The target was the TonB C-terminal domain-containing protein from Verrucomicrobiota bacterium.

Target sequence: MIWPLIRGIMLRGICISTLITSQPLKAYPVRILGPSNWSSSAVDAHGVRHSGRQYKGENSPWMDDAIKTVKPEYGYTERAHRVGGFGLYRVMLDLKTGAVTKVTLIQSTGVPALDDNAMKALHQWLWKPGRWKEVDVPIAFLPFNR
Starting binder sequence: QEDYEGDYVFKVTGNPSEETLRKLNEFQDRLRKAKSKKERRKIIKEVRKFAKENGIELDIIPFIEAQ

Structure prediction before any mutation:
Amino acid sequence: MIWPLIRGIMLRGICISTLITSQPLKAYPVRILGPSNWSSSAVDAHGVRHSGRQYKGENSPWMDDAIKTVKPEYGYTERAHRVGGFGLYRVMLDLKTGAVTKVTLIQSTGVPALDDNAMKALHQWLWKPGRWKEVDVPIAFLPFNR
Amino acid sequence: QEDYEGDYVFKVTGNPSEETLRKLNEFQDRLRKAKSKKERRKIIKEVRKFAKENGIELDIIPFIEAQ
Repeated sequence: MIWPLIRGIMLRGICISTLITSQPLKAYPVRILGPSNWSSSAVDAHGVRHSGRQYKGENSPWMDDAIKTVKPEYGYTERAHRVGGFGLYRVMLDLKTGAVTKVTLIQSTGVPALDDNAMKALHQWLWKPGRWKEVDVPIAFLPFNR
Repeated sequence: QEDYEGDYVFKVTGNPSEETLRKLNEFQDRLRKAKSKKERRKIIKEVRKFAKENGIELDIIPFIEAQ
């Protein structure tokens, strides 16, 4: 059972003392969001997986190689009710065209409507051909950002 | 044309001081307000230097923000 371990890691790594106090809006001075394994990655044309964490916050080569992108829509009802989350989606690419052939859910936001919007948007993306056959894209729905 | 527009998650490992957390929050706010890729790259380099100088382990994770 990995759920308790993941929660423990998140709590220790975020300085959880702010979770015990009454919630001042500025109790989140550092935007420490998302689950522990939520980050971009890609598989190159040779089948080797590359972690986006190697780029230490700079854009990864596979994100720079996205030549057409469409932002997911945040549904009005979900945003108004402060419903959000962190999703991770695996995009399969045709190496010859860079076109998206399939999008699968790796990590759900917990809200099917938000996941649907993320995947609908990612199906409209286009990559530079020849370099990447699979890209994991982290998407967040943040109800407090307007 | 690069259409990447997102925000950043800072994951801090260890036991950072309150002053360290305050400074990290300032960096994150600067990243949110940055208007170019070049400006964001500069800020990321600055926060990595800050983390190294203060002995903190910092992951910086870019993501796509839904609209």

The structures, and the effects on binding described here, were computed from models and have not been tested by experiment.

## Candidate 1: F10L

The mutation F10L, in the binder's first strand, was predicted to reduce affinity, so the starting binder remained the incumbent. F10 had rested against the target's V30. With leucine there, the model no longer placed the binder with confidence, leaving no new contacts to compare. Leucine is also hydrophobic but has no aromatic ring, and that loss may have weakened the contact with V30.

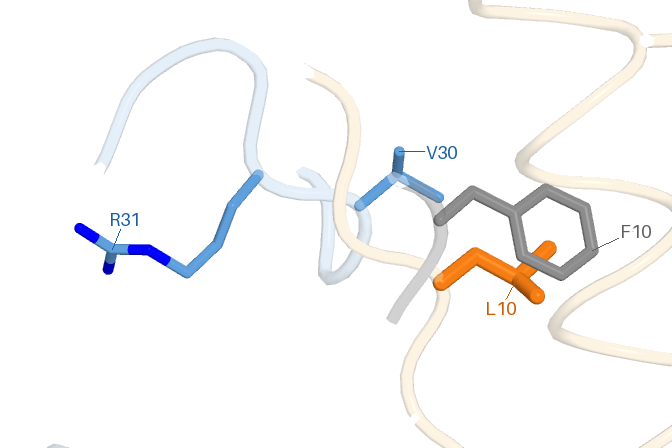
F10L, with the old side chain in gray, the new one in orange, and the target's V30 and R31 in blue. The close-ups each come from a single predicted structure, whose polar contacts are dashed; the text follows the consensus of the predictions, so the two can differ.

## Candidate 2: L24F, R48P and F63W

This candidate combined L24F in helix 1, R48P in helix 2 and F63W in strand 2. Together they underperformed the incumbent in silico, and it was kept. L24 had no steady contact with the target. R48 had hydrogen-bonded to the backbone of K56, and F63 had sat among W38, P138, A140 and L142. The variant's placement was uncertain, and the three effects cannot be separated. Proline fits poorly inside a helix and cannot replace arginine's hydrogen bond, so R48P may have contributed.

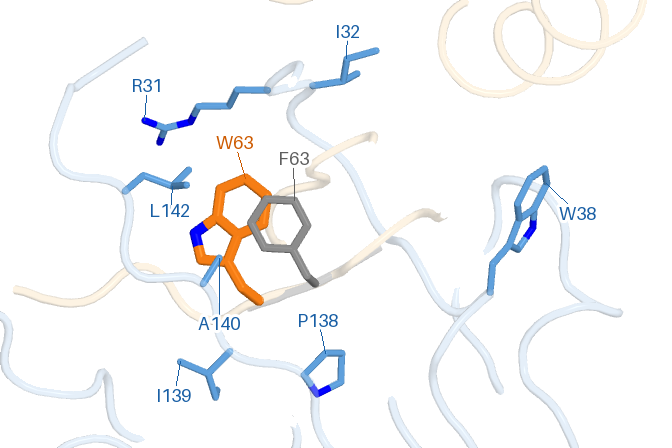
F63W beside the target's R31, I32, W38, P138, I139, A140 and L142.

## Candidate 3: A66V

A66V, in the loop after strand 2, made the binder less likely to bind, by the model, and the incumbent stood. A66 had touched P72 and F141 on the target, while its backbone paired with that of A140. No reliable arrangement emerged for the valine version. Valine is bulkier than alanine, and the extra size may have been hard to fit in this close-packed spot.

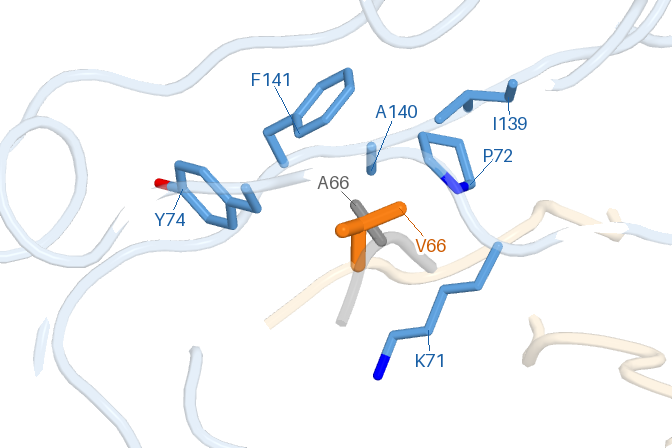
A66V beside the target's K71, P72, Y74, I139, A140 and F141.

## Candidate 4: F10D, K11A and I61V

Here F10D and K11A changed neighboring residues in strand 1, and I61V changed strand 2. The set was predicted to destabilize the complex, and the incumbent was retained. Before the change, F10 had met V30, K11 had lain near the like-charged R53, and I61 had touched S39. The model gave no dependable interface afterward. F10D put a negative charge where a hydrophobic ring had faced V30, a plausible source of harm, though the set does not isolate it.

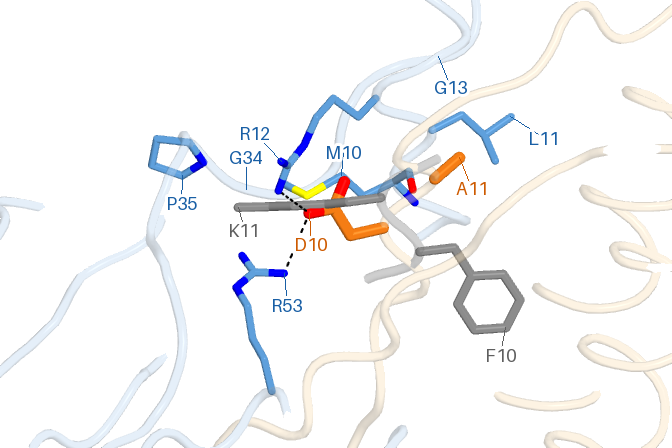
F10D and K11A beside the target's M10, L11, R12, G13, G34, P35 and R53.

## Candidate 5: F63L

F63L, in strand 2, was expected to reduce affinity, so the incumbent did not change. This single mutation tested the phenylalanine that had contacted the target's W38, P138, A140 and L142. The leucine variant could not be placed with confidence. Leucine keeps the hydrophobic character but is smaller and not aromatic, so it probably filled this largely hydrophobic site less well.

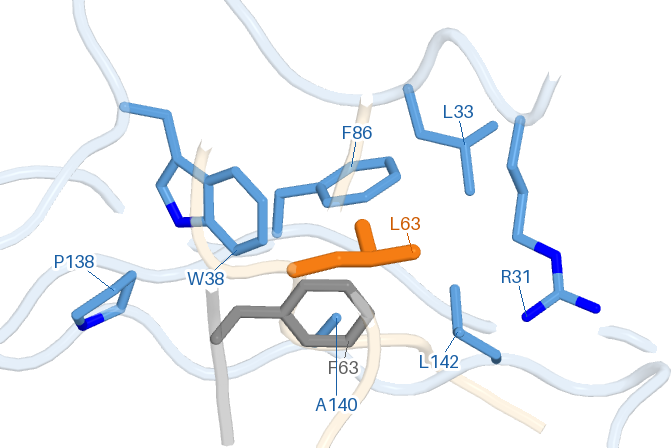
F63L, with the variant laid onto the earlier design's pose, beside the target's R31, L33, W38, F86, P138, A140 and L142.

## Candidate 6: E65R

E65R, near the end of strand 2, was predicted to stabilize the complex by a large margin, and it became the new incumbent. E65 had touched L142 and hydrogen-bonded to N145. R65 kept the contact with L142, added one with R146, and hydrogen-bonded to the backbone of F144. Elsewhere, the backbone pairing between the binder's I60 and the target's G57 was lost. Arginine's longer side chain probably helped it reach these new partners.

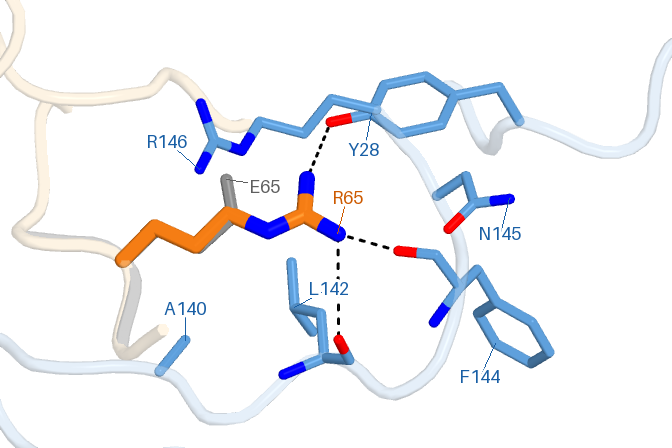
E65R beside the target's Y28, A140, L142, F144, N145 and R146.

## Candidate 7: R32M

Built on the R65 binder, R32M in helix 1 underperformed the incumbent in silico and was not carried forward. Both R32 and M32 lay against the target's R146. The binder's pose shifted, and its N25 gained a contact with Y28. Since the contact at position 32 survived and another appeared, the contacts do not explain the decline.

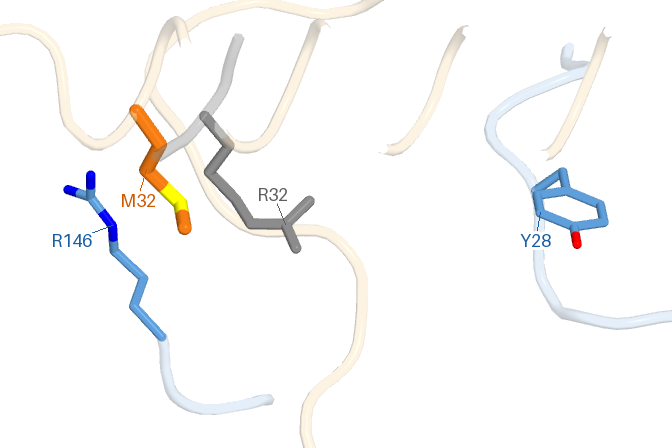
R32M beside the target's Y28 and R146.

## Candidate 8: Q1N, D7E and F10Y

Q1N in the leading loop was joined by D7E and F10Y in strand 1. The combination was less likely to bind, by the model, and the incumbent remained in place. Residue 1 made only marginal contact with the target either way, and residue 7 had no steady contact. F10 had lightly touched R31, whereas Y10 lightly touched I32. The pose also moved, and the binder's I64 lost its contact with I139. That lost hydrophobic contact may have mattered, but no single mutation can be blamed.

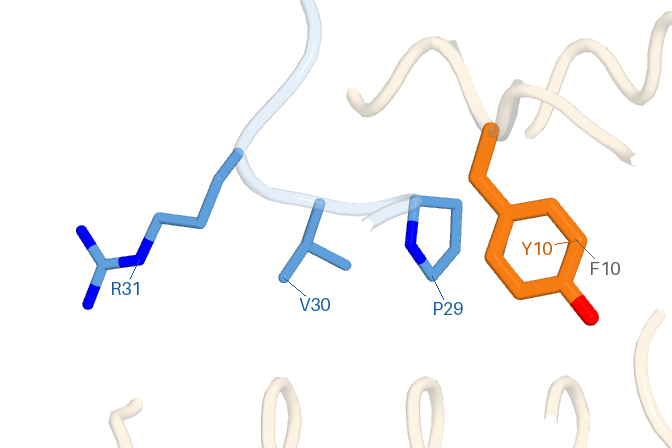
F10Y beside the target's P29, V30 and R31.

## Candidate 9: V9I, F63W and Q67W

V9I in strand 1, F63W in strand 2 and Q67W in the final loop were predicted together to reduce affinity sharply. The incumbent was kept. V9 had contacted W38, and F63 had occupied its site among W38, P138, A140 and L142. Q67 had touched K71, with its backbone paired to P72 and Y74. None of this could be traced in the variant, whose placement was unreliable. All three new side chains are larger, so crowding is a possible cause, though not one that can be assigned to a particular position.

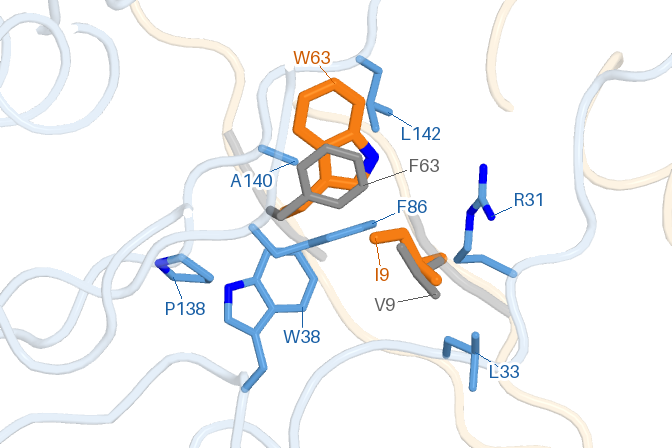
F63W and V9I, with the variant laid onto the earlier design's pose, beside the target's R31, L33, W38, F86, P138, A140 and L142.

## Candidate 10: Q28F

Q28F, in helix 1, was predicted to destabilize the complex, leaving the incumbent as it was. Q28 had no steady partner on the target, while F28 gained a contact with P29. An added contact would not by itself suggest a poorer result, so the interface offers no clear explanation.

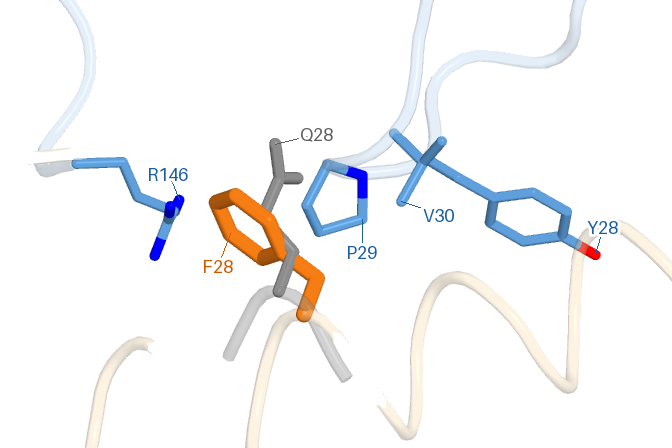
Q28F beside the target's Y28, P29, V30 and R146.

## Candidate 11: Y8D, N25R and D59E

Y8D in strand 1, N25R in helix 1 and D59E in strand 2 were expected to reduce affinity strongly as a set, and the incumbent was retained. Residue 8 had only slight contacts before and after. R25 gained a contact with A27. E59 kept the salt bridge that D59 had made with R53 and added a hydrogen bond to S39. As the pose shifted, V9 and F63 moved against F86, and R40 bonded to the backbone of G57. However, R48 lost its bond to the backbone of K56, I61 left S39, and F63 left L142. Those losses may have outweighed the gains, but the set does not show which mutation caused them.

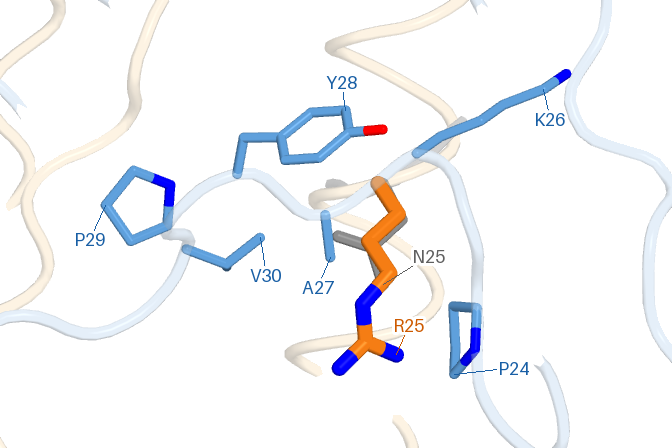
N25R beside the target's P24, K26, A27, Y28, P29 and V30.

## Candidate 12: Q28K

Q28K, again in helix 1, left predicted affinity essentially unchanged, and the incumbent was not replaced. Where Q28 had no steady contact, K28 came only lightly near V30 and I32, and the pose shifted. Lysine, like glutamine, is polar, which may be why this position accepted it.

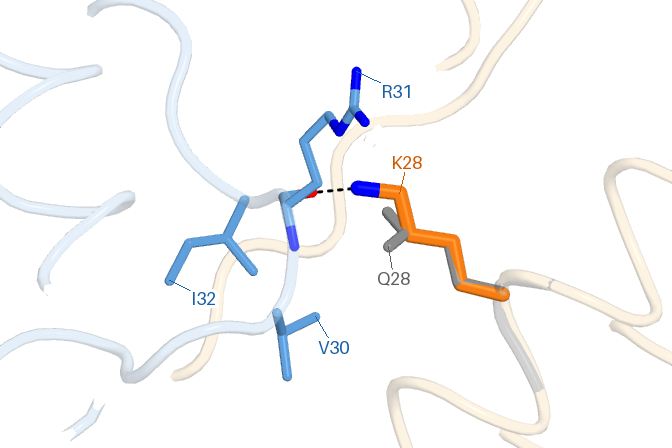
Q28K, with the old binder laid onto the new pose, beside the target's V30, R31 and I32.

## Candidate 13: F63N

F63N, in strand 2, was predicted to destabilize the complex severely, so the incumbent stayed. F63 had contacted W38, P138, A140 and L142, and the model found no trustworthy placement with asparagine there. Asparagine is small and polar, which probably suits these mostly hydrophobic neighbors poorly.

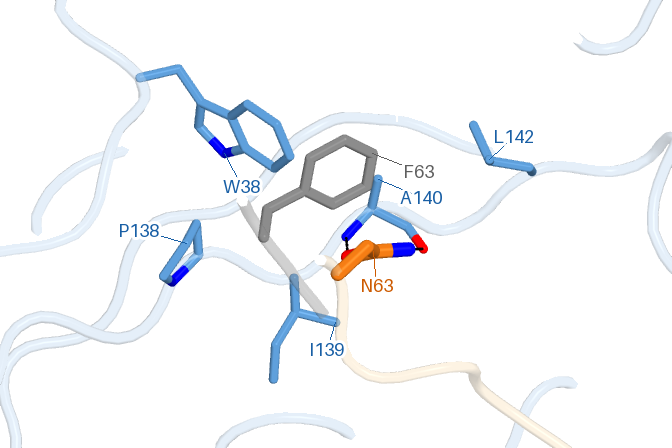
F63N beside the target's W38, P138, I139, A140 and L142.

## Candidate 14: R41Q

R41Q, in helix 2, performed about as well as the incumbent in silico and was not adopted. R41 had formed a salt bridge with E58. Q41, which carries no charge, only brushed N59, and nearby I44 lost its contact with E58. The salt bridge therefore appears to have contributed little to the prediction.

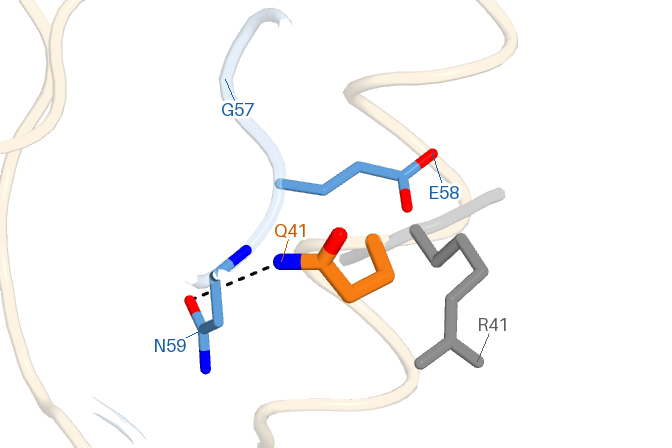
R41Q beside the target's G57, E58 and N59.

## Candidate 15: G6P, K11R and K37R

G6P in the early loop, K11R in strand 1 and K37R in helix 2 together outperformed the incumbent in silico and replaced it. P6 lightly touched N59. K11 had contacted I32 and paired through its backbone with R31, whereas R11 lay against L33 and S36, still near the like-charged R53. R37 preserved the salt bridge to D64. The pose shifted: Y4 gained M63 and N25 gained P29, while R48 lost its bond to the backbone of K56 and I64 lost M63. Arginine's larger side chain may have aided the new contacts at position 11, but the gain belongs to the set.

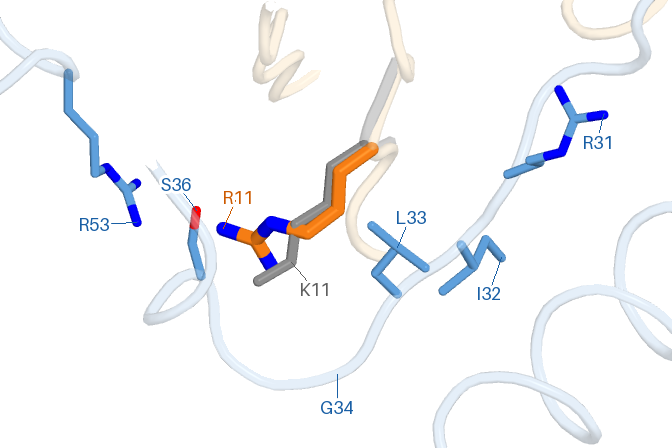
K11R beside the target's R31, I32, L33, G34, S36 and R53.

## Candidate 16: D3N, Q28K and R65E

D3N in the early loop, Q28K in helix 1 and R65E in strand 2 gave no clear change in predicted affinity, and the incumbent was kept. N3 retained its backbone bond to T69 and added a side-chain bond to the backbone of I67. K28 moved from light contact with P29 and V30 to G13. R65 had bonded to the backbones of L142 and F144; E65 instead bonded to N145 and kept L142. The new bond at N3 may have offset what was lost at position 65, but the set cannot confirm it.

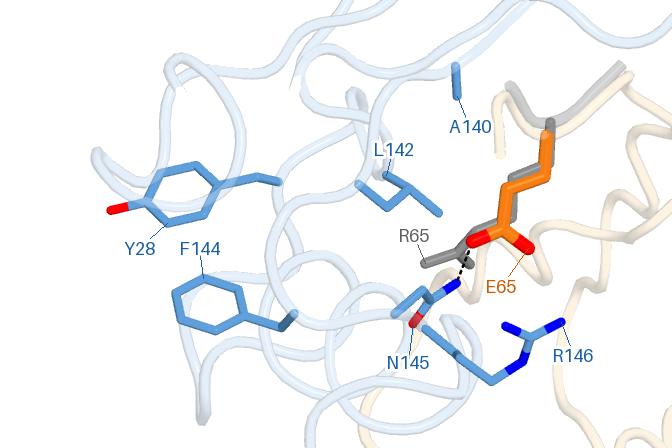
R65E beside the target's Y28, A140, L142, F144, N145 and R146.

## Overall best

Candidate 15 was the overall best, and was predicted to bind far better than the starting binder. It carried G6P, K11R, K37R and E65R.

Final binder sequence: QEDYEPDYVFRVTGNPSEETLRKLNEFQDRLRKAKSRKERRKIIKEVRKFAKENGIELDIIPFIRAQ

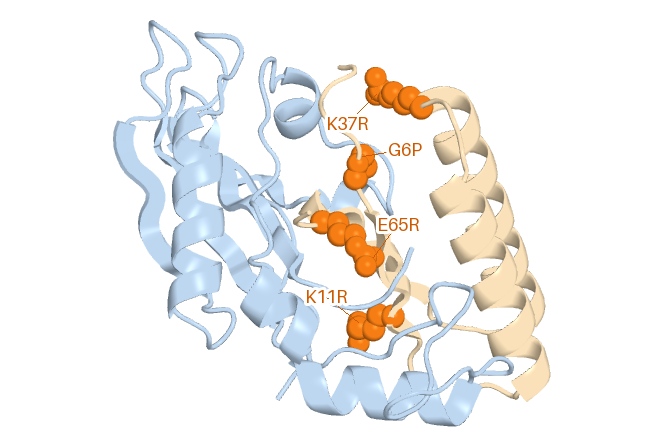
The whole final complex, with the target in pale blue, the binder in pale orange, and the side chains that differ from the start as orange spheres.

## What this target wants from a binder

The predictions favored phenylalanine at position 63, among W38, P138, A140 and L142. Leucine and asparagine each fared worse there alone, and tryptophan appeared only in sets that did worse. Phenylalanine was also favored at position 10, near V30: leucine failed alone, while aspartate and tyrosine failed in company. Position 66 favored small alanine over valine.

At position 65, arginine gave a large predicted gain alone, reaching L142, R146 and nearby backbone. Its later reversal to glutamate, alongside two other mutations, cost little, so its value may depend on context. Position 37 suited a positive charge facing D64, with lysine and arginine both able to pair with it. The final binder kept D59 opposite R53; glutamate kept that salt bridge, but only in a set that did much worse.

Position 28 tolerated lysine but not phenylalanine, and position 41 tolerated the loss of its charge. The predictions therefore advise against shrinking or polarizing residue 63, enlarging residue 66, or adding an aromatic at position 28. Proline at position 48 and tryptophan at position 67 are also doubtful, though each was tried only in combination.